# A nanobody against a CARD domain-containing protein

The target is a CARD domain-containing protein: MRESFEKQKRLLHDRYGAFSMEDRRRILCYLRKKNILTYRQMERLKHELLRLESKRVQCELDGNEVQAEAVESKILKKKEQFLKVLAQNKK

The starting nanobody, numbered sequentially along the chain: QVQLVESGGGSAQPGGSLRLSCAVSGSISRIHIMGWFRQAPGKQRELVARIIIGSGEANYADSVKGRFTISRDNGWNTVYLQSNSLKPEDSAVYYCNVIAFDPGGIFPDRYWGQGTQVTVSS

Here is the predicted structure of the unmutated complex.
């Protein structure tokens, strides 16, 4: 159960790390120019991820590990959405 | 990209004090939250203190409230944990943690230091 989550996190980290800073910047610049709706969706995902990270920290401070892990699962789903768009636009 | 270097750990007597430091370096962009976790052998890692960088708001776990103080140095991206009235149960590896973007990063992520040992004699 926890091992499955840790495996998912490692795979997600590896996928994100496969994009250089230049690749990520180039993809976002392209989307802003050619697909503004997708670009704005990615900006909304960034803001949601910040909100979720803050919630996760509060849960951790309260010692509520069950809720902290539930929030982490939501974070992983949002990061996966983000990475799919990056992968589809890697050029 | 972001590197965290902890220092200030070591041995203390009960009732003593240690000041832990965490210097954040590398391509620093938007640090949102800084915090200190600790992990004793056989226990889960627990968040002890966190500070929100924008507001300066600090909060603590009940186990350290009134004894530990988290603070920051805005000029050097350093966070401190002043640990007073130390008890044997405070013995643990202490990890600095930040939630931040790197300069080319697209979303916030967590970055961890390597940890520094705090040992309070029993």

All structures and effects on binding described here are computed estimates, and none has been tested at the bench.

## CDR3 and the edge of CDR2

In trial 1, I52->F + I99->L + F101->W is predicted to make the nanobody a far less potent binder than the starting design, which remains the incumbent. Binder I52 has no stable partner, but I99 rests on target E53 and F101 on target K46 and L50. Reshaping those CDR3 side chains may spoil the fit, though the variant has no reliable docking to inspect.

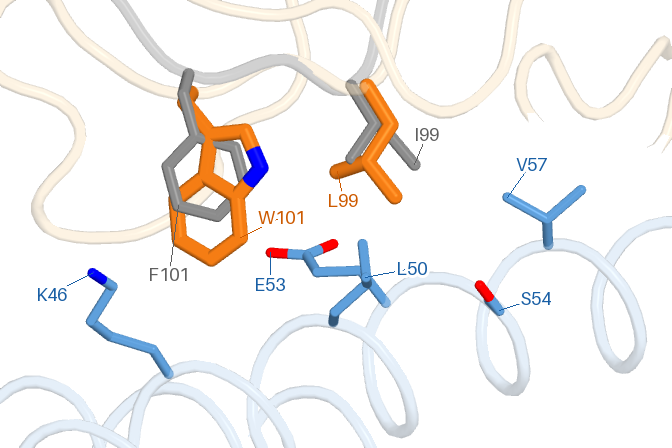
I99->L and F101->W near target K46, L50 and E53, with old side chains gray, new ones orange and target residues blue. Throughout, dashed lines are the polar contacts of just the one model drawn; some don't hold up in repeat predictions, and the text doesn't count them.

Trial 2, R50->Y + P103->L + F107->A, is classed as affinity-enhancing in the prediction and becomes the incumbent. In CDR2, Y50 keeps arginine's hydrogen bond to target Q58 and spreads its ring across V57, Q58 and L61. Binder L103 only grazes the target, while A107 retains just target Y16 from phenylalanine's broad footprint. Binder I106 also loses its backbone hydrogen bond to target Y16, and R110 its salt bridge to target E53. The tyrosine's packing plausibly outweighs these losses, but it is not tested alone.

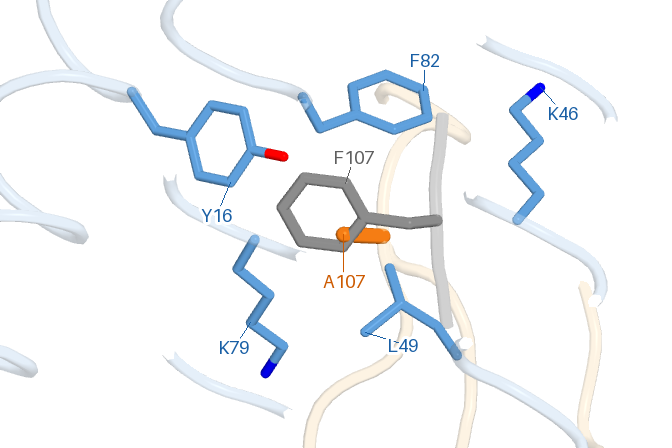
F107->A among target Y16, L49, K79 and F82.

The L103->M + I106->R + R110->E variant of trial 3 is expected to bind far less avidly than the incumbent. Binder M103 stays peripheral, and E110 trades a salt bridge with target E60 for bridges with K9 and R56, which looks reasonable. The likelier problem is binder position 106, which gives up hydrophobic contact with target F82 and L86 and puts a positive charge beside target R24.

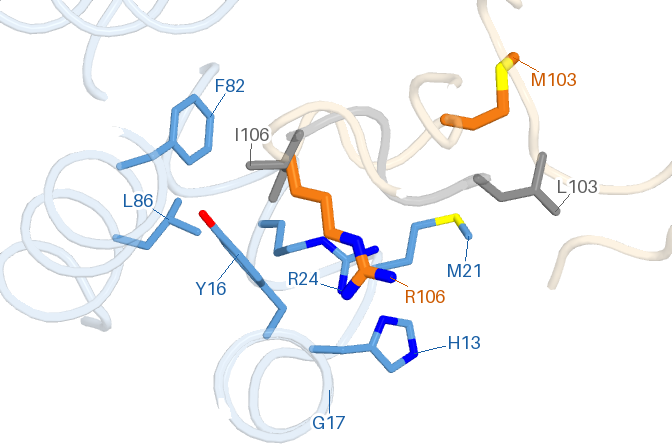
I106->R and L103->M with target Y16, M21, R24, F82 and L86.

With G105->F + I106->V + A107->F in place in trial 4, the nanobody is predicted to bind about as before, so the incumbent stays. Binder F107 regains target L49, K79 and F82, while V106 keeps target F82 and exchanges R24 and L86 for Y16 and L28. Binder F105 finds no lasting partner. The contacts do not explain why the added packing brings no gain.

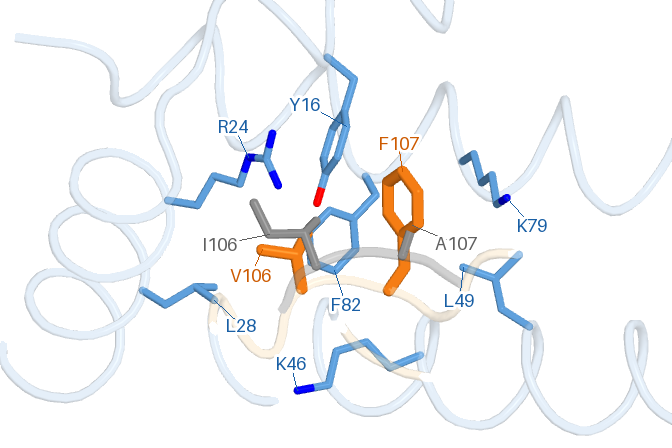
I106->V and A107->F with target Y16, L28, L49, K79 and F82.

## The V57–L61 patch of the target and the CDR3 loop

In trial 5, Y50->L + D102->E + G105->L greatly weakens predicted binding, and the model cannot place the variant with confidence. Leucine cannot make binder Y50's hydrogen bond to target Q58. In CDR3, glutamate lengthens a side chain that pairs with target R24, and L105 replaces a flexible glycine skimming target K46. Any of these could contribute.

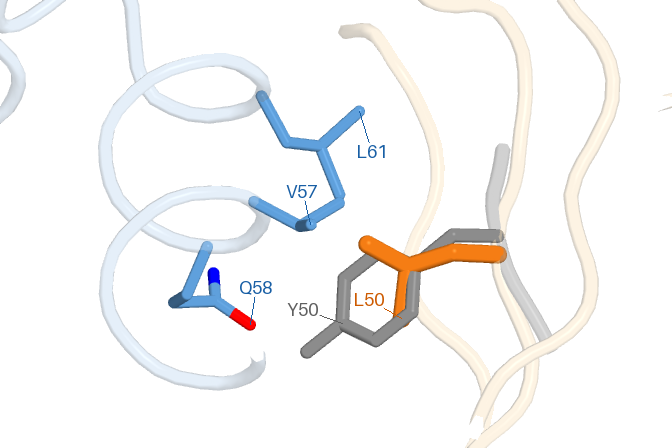
Y50->L beside target V57, Q58 and L61.

Trial 6, Y50->L + N59->D + I106->L, may leave the binder far less potent than the incumbent, according to the model, with no dependable docking. The tyrosine ring goes again, and binder position 59 gains a charge at the fringe of target Q58 and L61. Leucine at 106 stays hydrophobic, but its different branching may fit less well against target R24, F82 and L86.

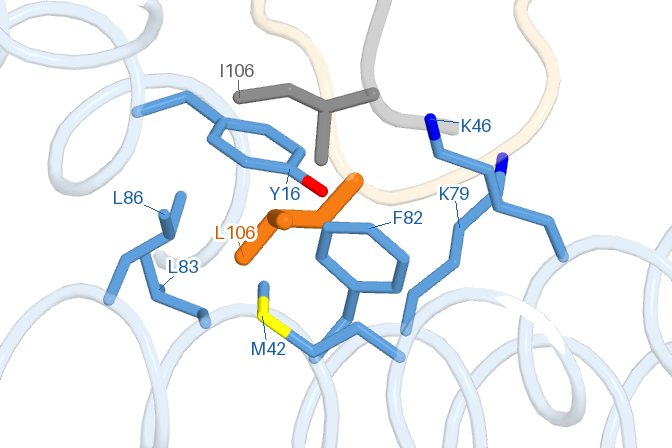
I106->L, laid onto the earlier design's pose, near target Y16, F82 and L86.

The trial 7 mutant, I33->D + Y50->N + I106->V, is computed to be strongly affinity-reducing and has no convincing bound arrangement. In CDR1, I33 normally covers target S54 and V57, and binder Y50 also lies on V57. Since V106 appeared in trial 4 without overall harm, the suspicion falls on putting small polar groups against that valine of the target.

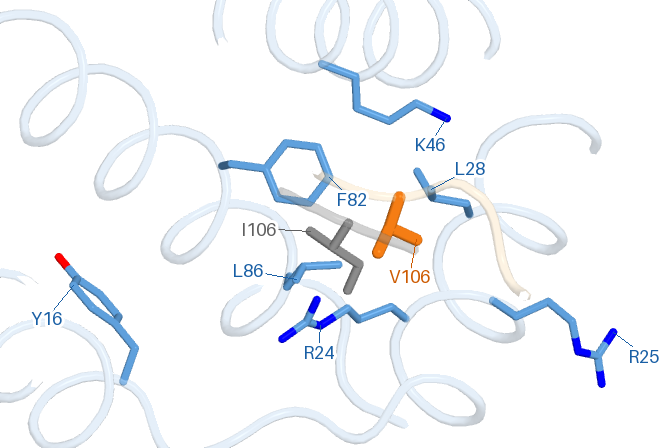
I106->V among target Y16, R24, L28, F82 and L86.

In trial 8, the F101->W + P108->W + R110->N variant is predicted to bind much less avidly than the incumbent. Binder F101 and P108 both lean on target L50, and the proline also meets L49 and makes a backbone hydrogen bond to K79. Tryptophans may overcrowd this spot, while N110 cannot keep the salt bridge to target E60. The modelled complex is too uncertain to confirm either idea.

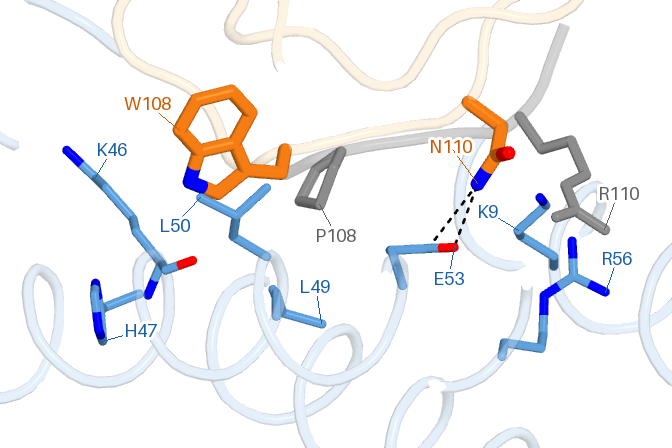
P108->W and R110->N near target K9, L49, L50, E53 and R56.

Once Y50->N + L103->K + I106->L is introduced in trial 9, the nanobody is expected to bind far more loosely, and its position is unresolved. Asparagine is probably too short to cover target V57, Q58 and L61. Binder K103 brings a positive charge where leucine brushed target M21 and R25, and L106 reshapes the side chain that met target F82.

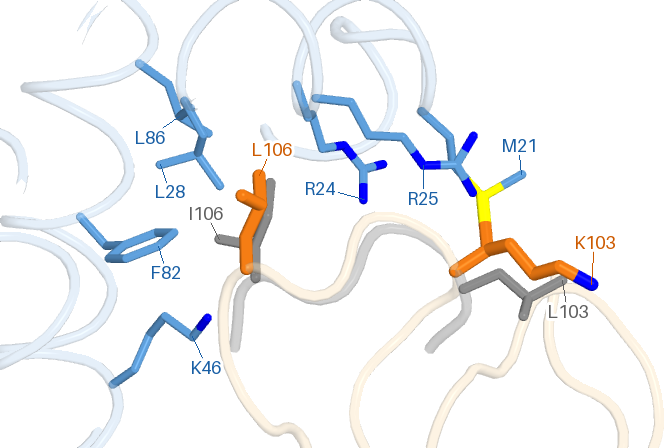
I106->L and L103->K with target M21, R24, R25, F82 and L86.

In trial 10, Y50->Q + G105->P + D109->S sharply weakens modelled binding and leaves no trustworthy interface. Glutamine could still hydrogen-bond to target Q58 but lacks tyrosine's flat packing face. In CDR3, proline restricts a formerly flexible backbone, and serine removes the charge that paired with target K79. Their individual costs cannot be separated.

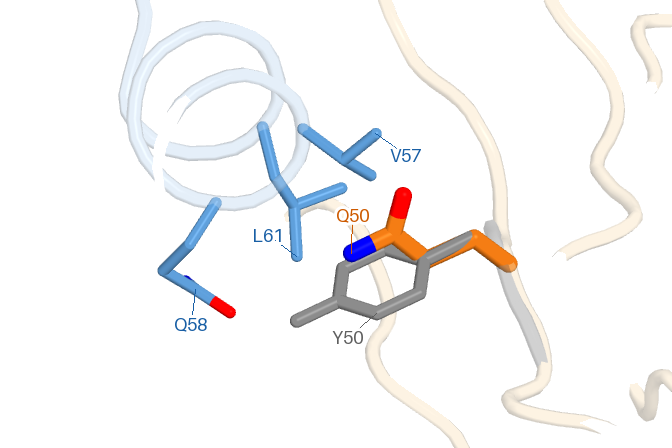
Y50->Q, laid onto the earlier design's pose, beside target V57, Q58 and L61.

Trial 11, Y50->W + I106->L + R110->F, is predicted to render the binder far less potent than the incumbent. Tryptophan keeps an aromatic ring at binder position 50, but is bulkier and lacks the hydroxyl. Binder F110 cannot pair with target E60, and L106 again alters the branching near target F82. With no credible docking, we learn only that an aromatic at 50 is not enough in this combination.

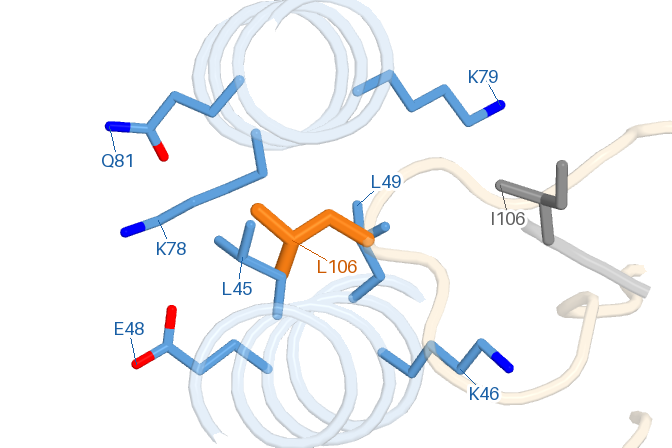
I106->L, laid onto the earlier design's pose, near target L45, K46, L49 and K79.

## The CDR3 tip and its charged flank

Trial 12, I106->V + A107->F + R110->D, is classed as strongly affinity-enhancing in the prediction and becomes the incumbent. Binder V106 makes a backbone hydrogen bond to target Y16 and sits against Y16, K46 and F82. Where alanine reached only target Y16, F107 nestles among H13, Y16, L49, K79, F82 and L83.

At binder position 110, arginine paired with target E60 but lay close to the like-charged R56. Aspartate bridges to target R56 and K9, although the acidic E6 and E53 are nearby. Binder D109 switches from target K79 to K9 and R10, P108 gains target E53, and Y50 loses its hydrogen bond to target Q58. Trial 4 shared V106 and F107 without a gain, which points to the charge reversal, though that variant also carried F105.

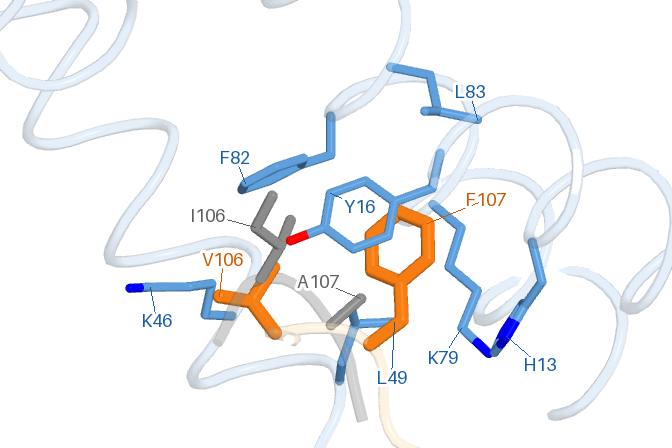
A107->F and I106->V among target H13, Y16, L49, K79, F82 and L83.

The G104->Y + G105->Y + D109->P variant of trial 13 is expected to bind far less avidly than this new incumbent. The glycines only skimmed the target, whereas Y104 meets target L28 and makes a backbone hydrogen bond to R24, and Y105 reaches target M21. However, P109 forfeits the bridges to target K9 and R10, and the nanobody shifts, losing the packing of I99 on target E53 and F101 on target L50. The new contacts apparently do not repay those losses.

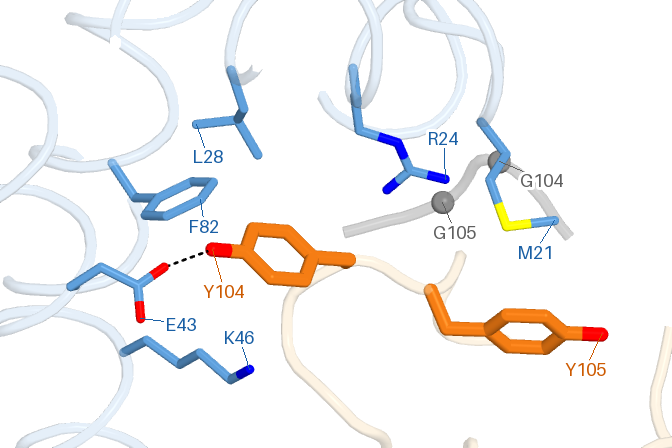
G104->Y and G105->Y near target M21, R24 and L28, with the old binder laid onto the new pose.

## CDR1 and its neighbours

With I33->L + I99->V + G105->R installed in trial 14, the nanobody is modelled as binding much more loosely. Binder L33 keeps target V57 but loses S54, V99 still meets target E53, and R105 adds a backbone hydrogen bond to target K46. The nanobody moves, gaining some contacts but separating V106, F107 and P108 from target K46, H13 and E53, respectively. That reseating of CDR3 may be the cost.

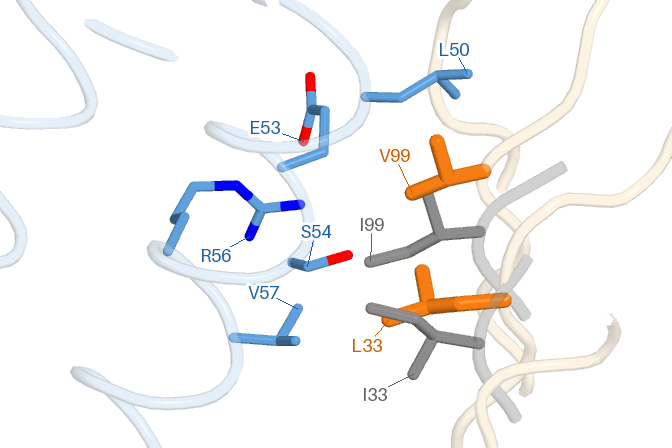
I33->L and I99->V with target E53, S54 and V57.

In trial 15, H32->K + G54->E + E57->N greatly weakens predicted binding. Binder positions 54 and 57 make no persistent contact before or after. Binder K32 still touches target L50 but lacks histidine's hydrogen bonds to that residue's backbone and to target S54, making it the likeliest culprit. Despite new salt bridges elsewhere, packing is also lost between I33 and target V57, V106 and target Y16, and F107 and target H13.

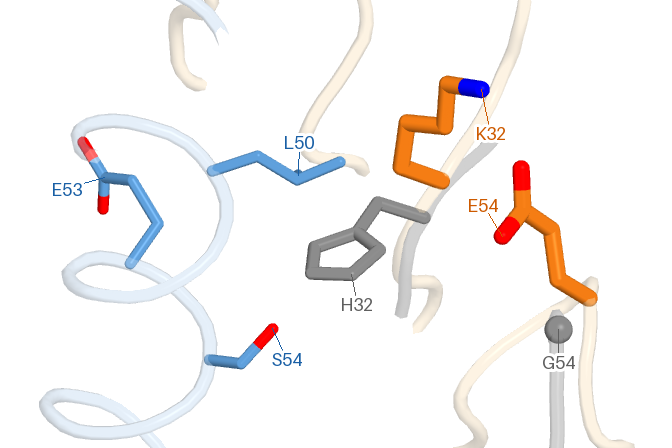
H32->K and G54->E, shown with target L50, E53 and S54.

Trial 16, H32->Y + V106->I + P108->Y, is expected to make the binder far less potent than the incumbent, and no clear docking emerges. Isoleucine at 106 was accommodated in earlier designs, so the tyrosines are more suspect. One may be too long to reproduce H32's hydrogen bonds to target L50 and S54, and the other replaces a compact proline seated against target L49 and E53.

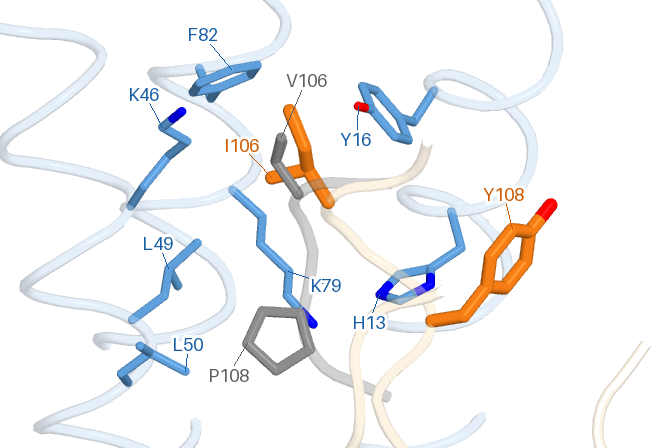
P108->Y and V106->I, laid onto the earlier design's pose, near target Y16, L49, K79 and F82.

## The return of CDR3 and the CDR2 face

The trial 17 mutant, Y50->R + P108->L + D110->E, is computed to be strongly affinity-reducing, with an uncertain placement. Binder R50 covered less of the target's V57–L61 patch in the starting design than tyrosine does. Leucine removes proline's backbone constraint beside target L49, and glutamate lengthens the acid facing target K9 and R56. Both R50 and E110 have appeared in docked designs, hinting that the proline matters.

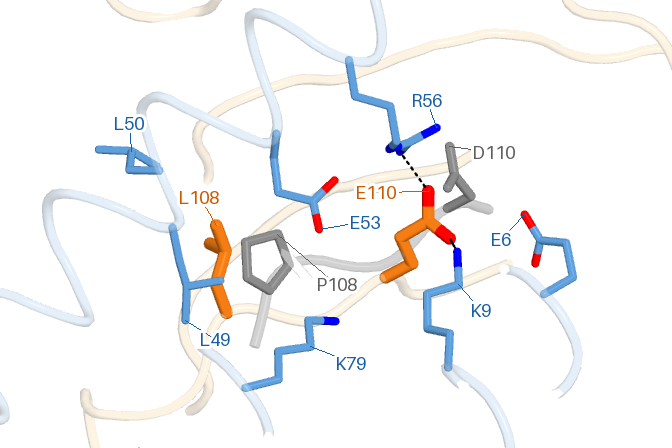
P108->L and D110->E with target K9, L49, E53, R56 and K79.

In trial 18, the N59->I + V106->I + D109->Q variant is predicted to bind much less avidly than the incumbent and cannot be positioned reliably. Binder N59 only brushes target L61, and I106 adds a little bulk near target Y16 and F82. The clearest chemical loss is the charge of binder D109, since glutamine cannot form salt bridges with target K9 and R10, though its role is an inference.

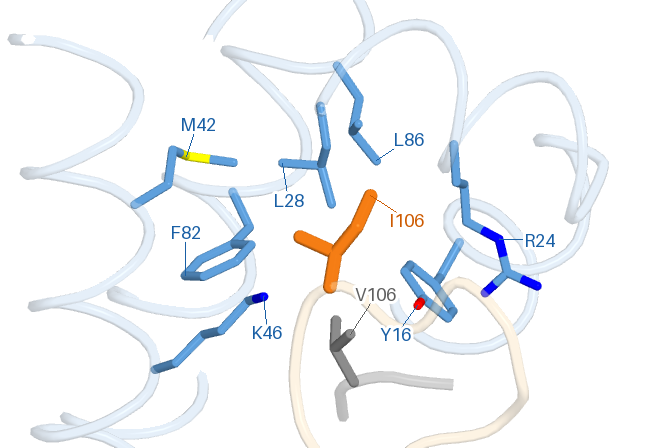
V106->I among target Y16, K46 and F82.

Once Y50->L + G104->Q + P108->S is made in trial 19, the nanobody is expected to bind far more loosely, again without a well-defined complex. The ring over target V57, Q58 and L61 is gone, as is the proline against target L49 and E53. Glutamine also adds bulk where glycine passed close to target Y16, M21 and R24. Both packing and loop shape could suffer.

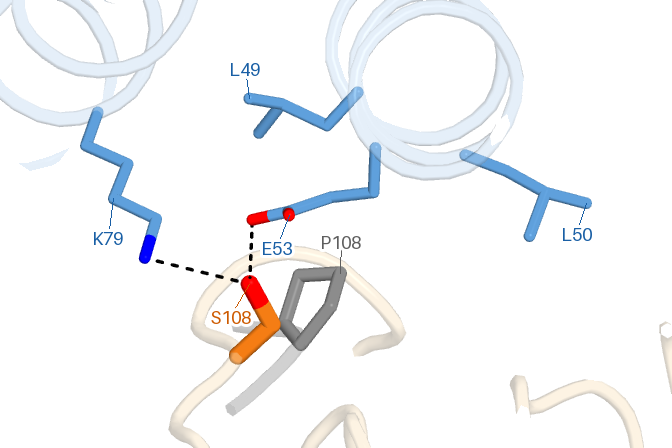
P108->S beside target L49, L50, E53 and K79.

## The whole interface

The best design comes from trial 12 and is predicted to bind far better than the start. It carries R50->Y + P103->L + I106->V + R110->D, with the original F107 restored: QVQLVESGGGSAQPGGSLRLSCAVSGSISRIHIMGWFRQAPGKQRELVAYIIIGSGEANYADSVKGRFTISRDNGWNTVYLQSNSLKPEDSAVYYCNVIAFDLGGVFPDDYWGQGTQVTVSS

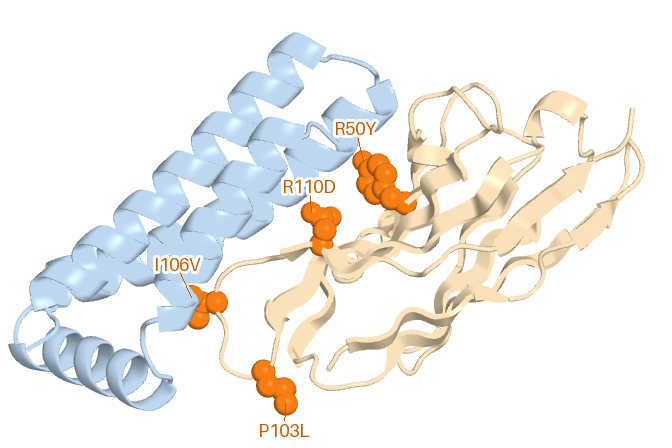
The final complex, with the target pale blue, the binder pale orange and side chains that differ from the start as orange spheres.

The predictions favor a CDR3 with a hydrophobic tip followed by an acidic flank. That means a compact, beta-branched residue at 106 against target Y16 and F82, phenylalanine at 107 among target H13, Y16, L49 and F82, and proline at 108 against target L49 and E53. Aspartates at 109 and 110 then complement target K9, R10 and R56.

Along the target's L50–L61 stretch, the models favor hydrogen bonding from binder H32, tyrosine at binder position 50, and hydrophobic support from I33, L47, I99 and F101. They disfavor variants that put a positive charge at 106, neutralize D109, replace H32, Y50 or P108, or make position 33 acidic, and they show no benefit from enlarging G104 or G105. Because the mutations always came in groups, these preferences are firmer as an overall pattern than at any single position.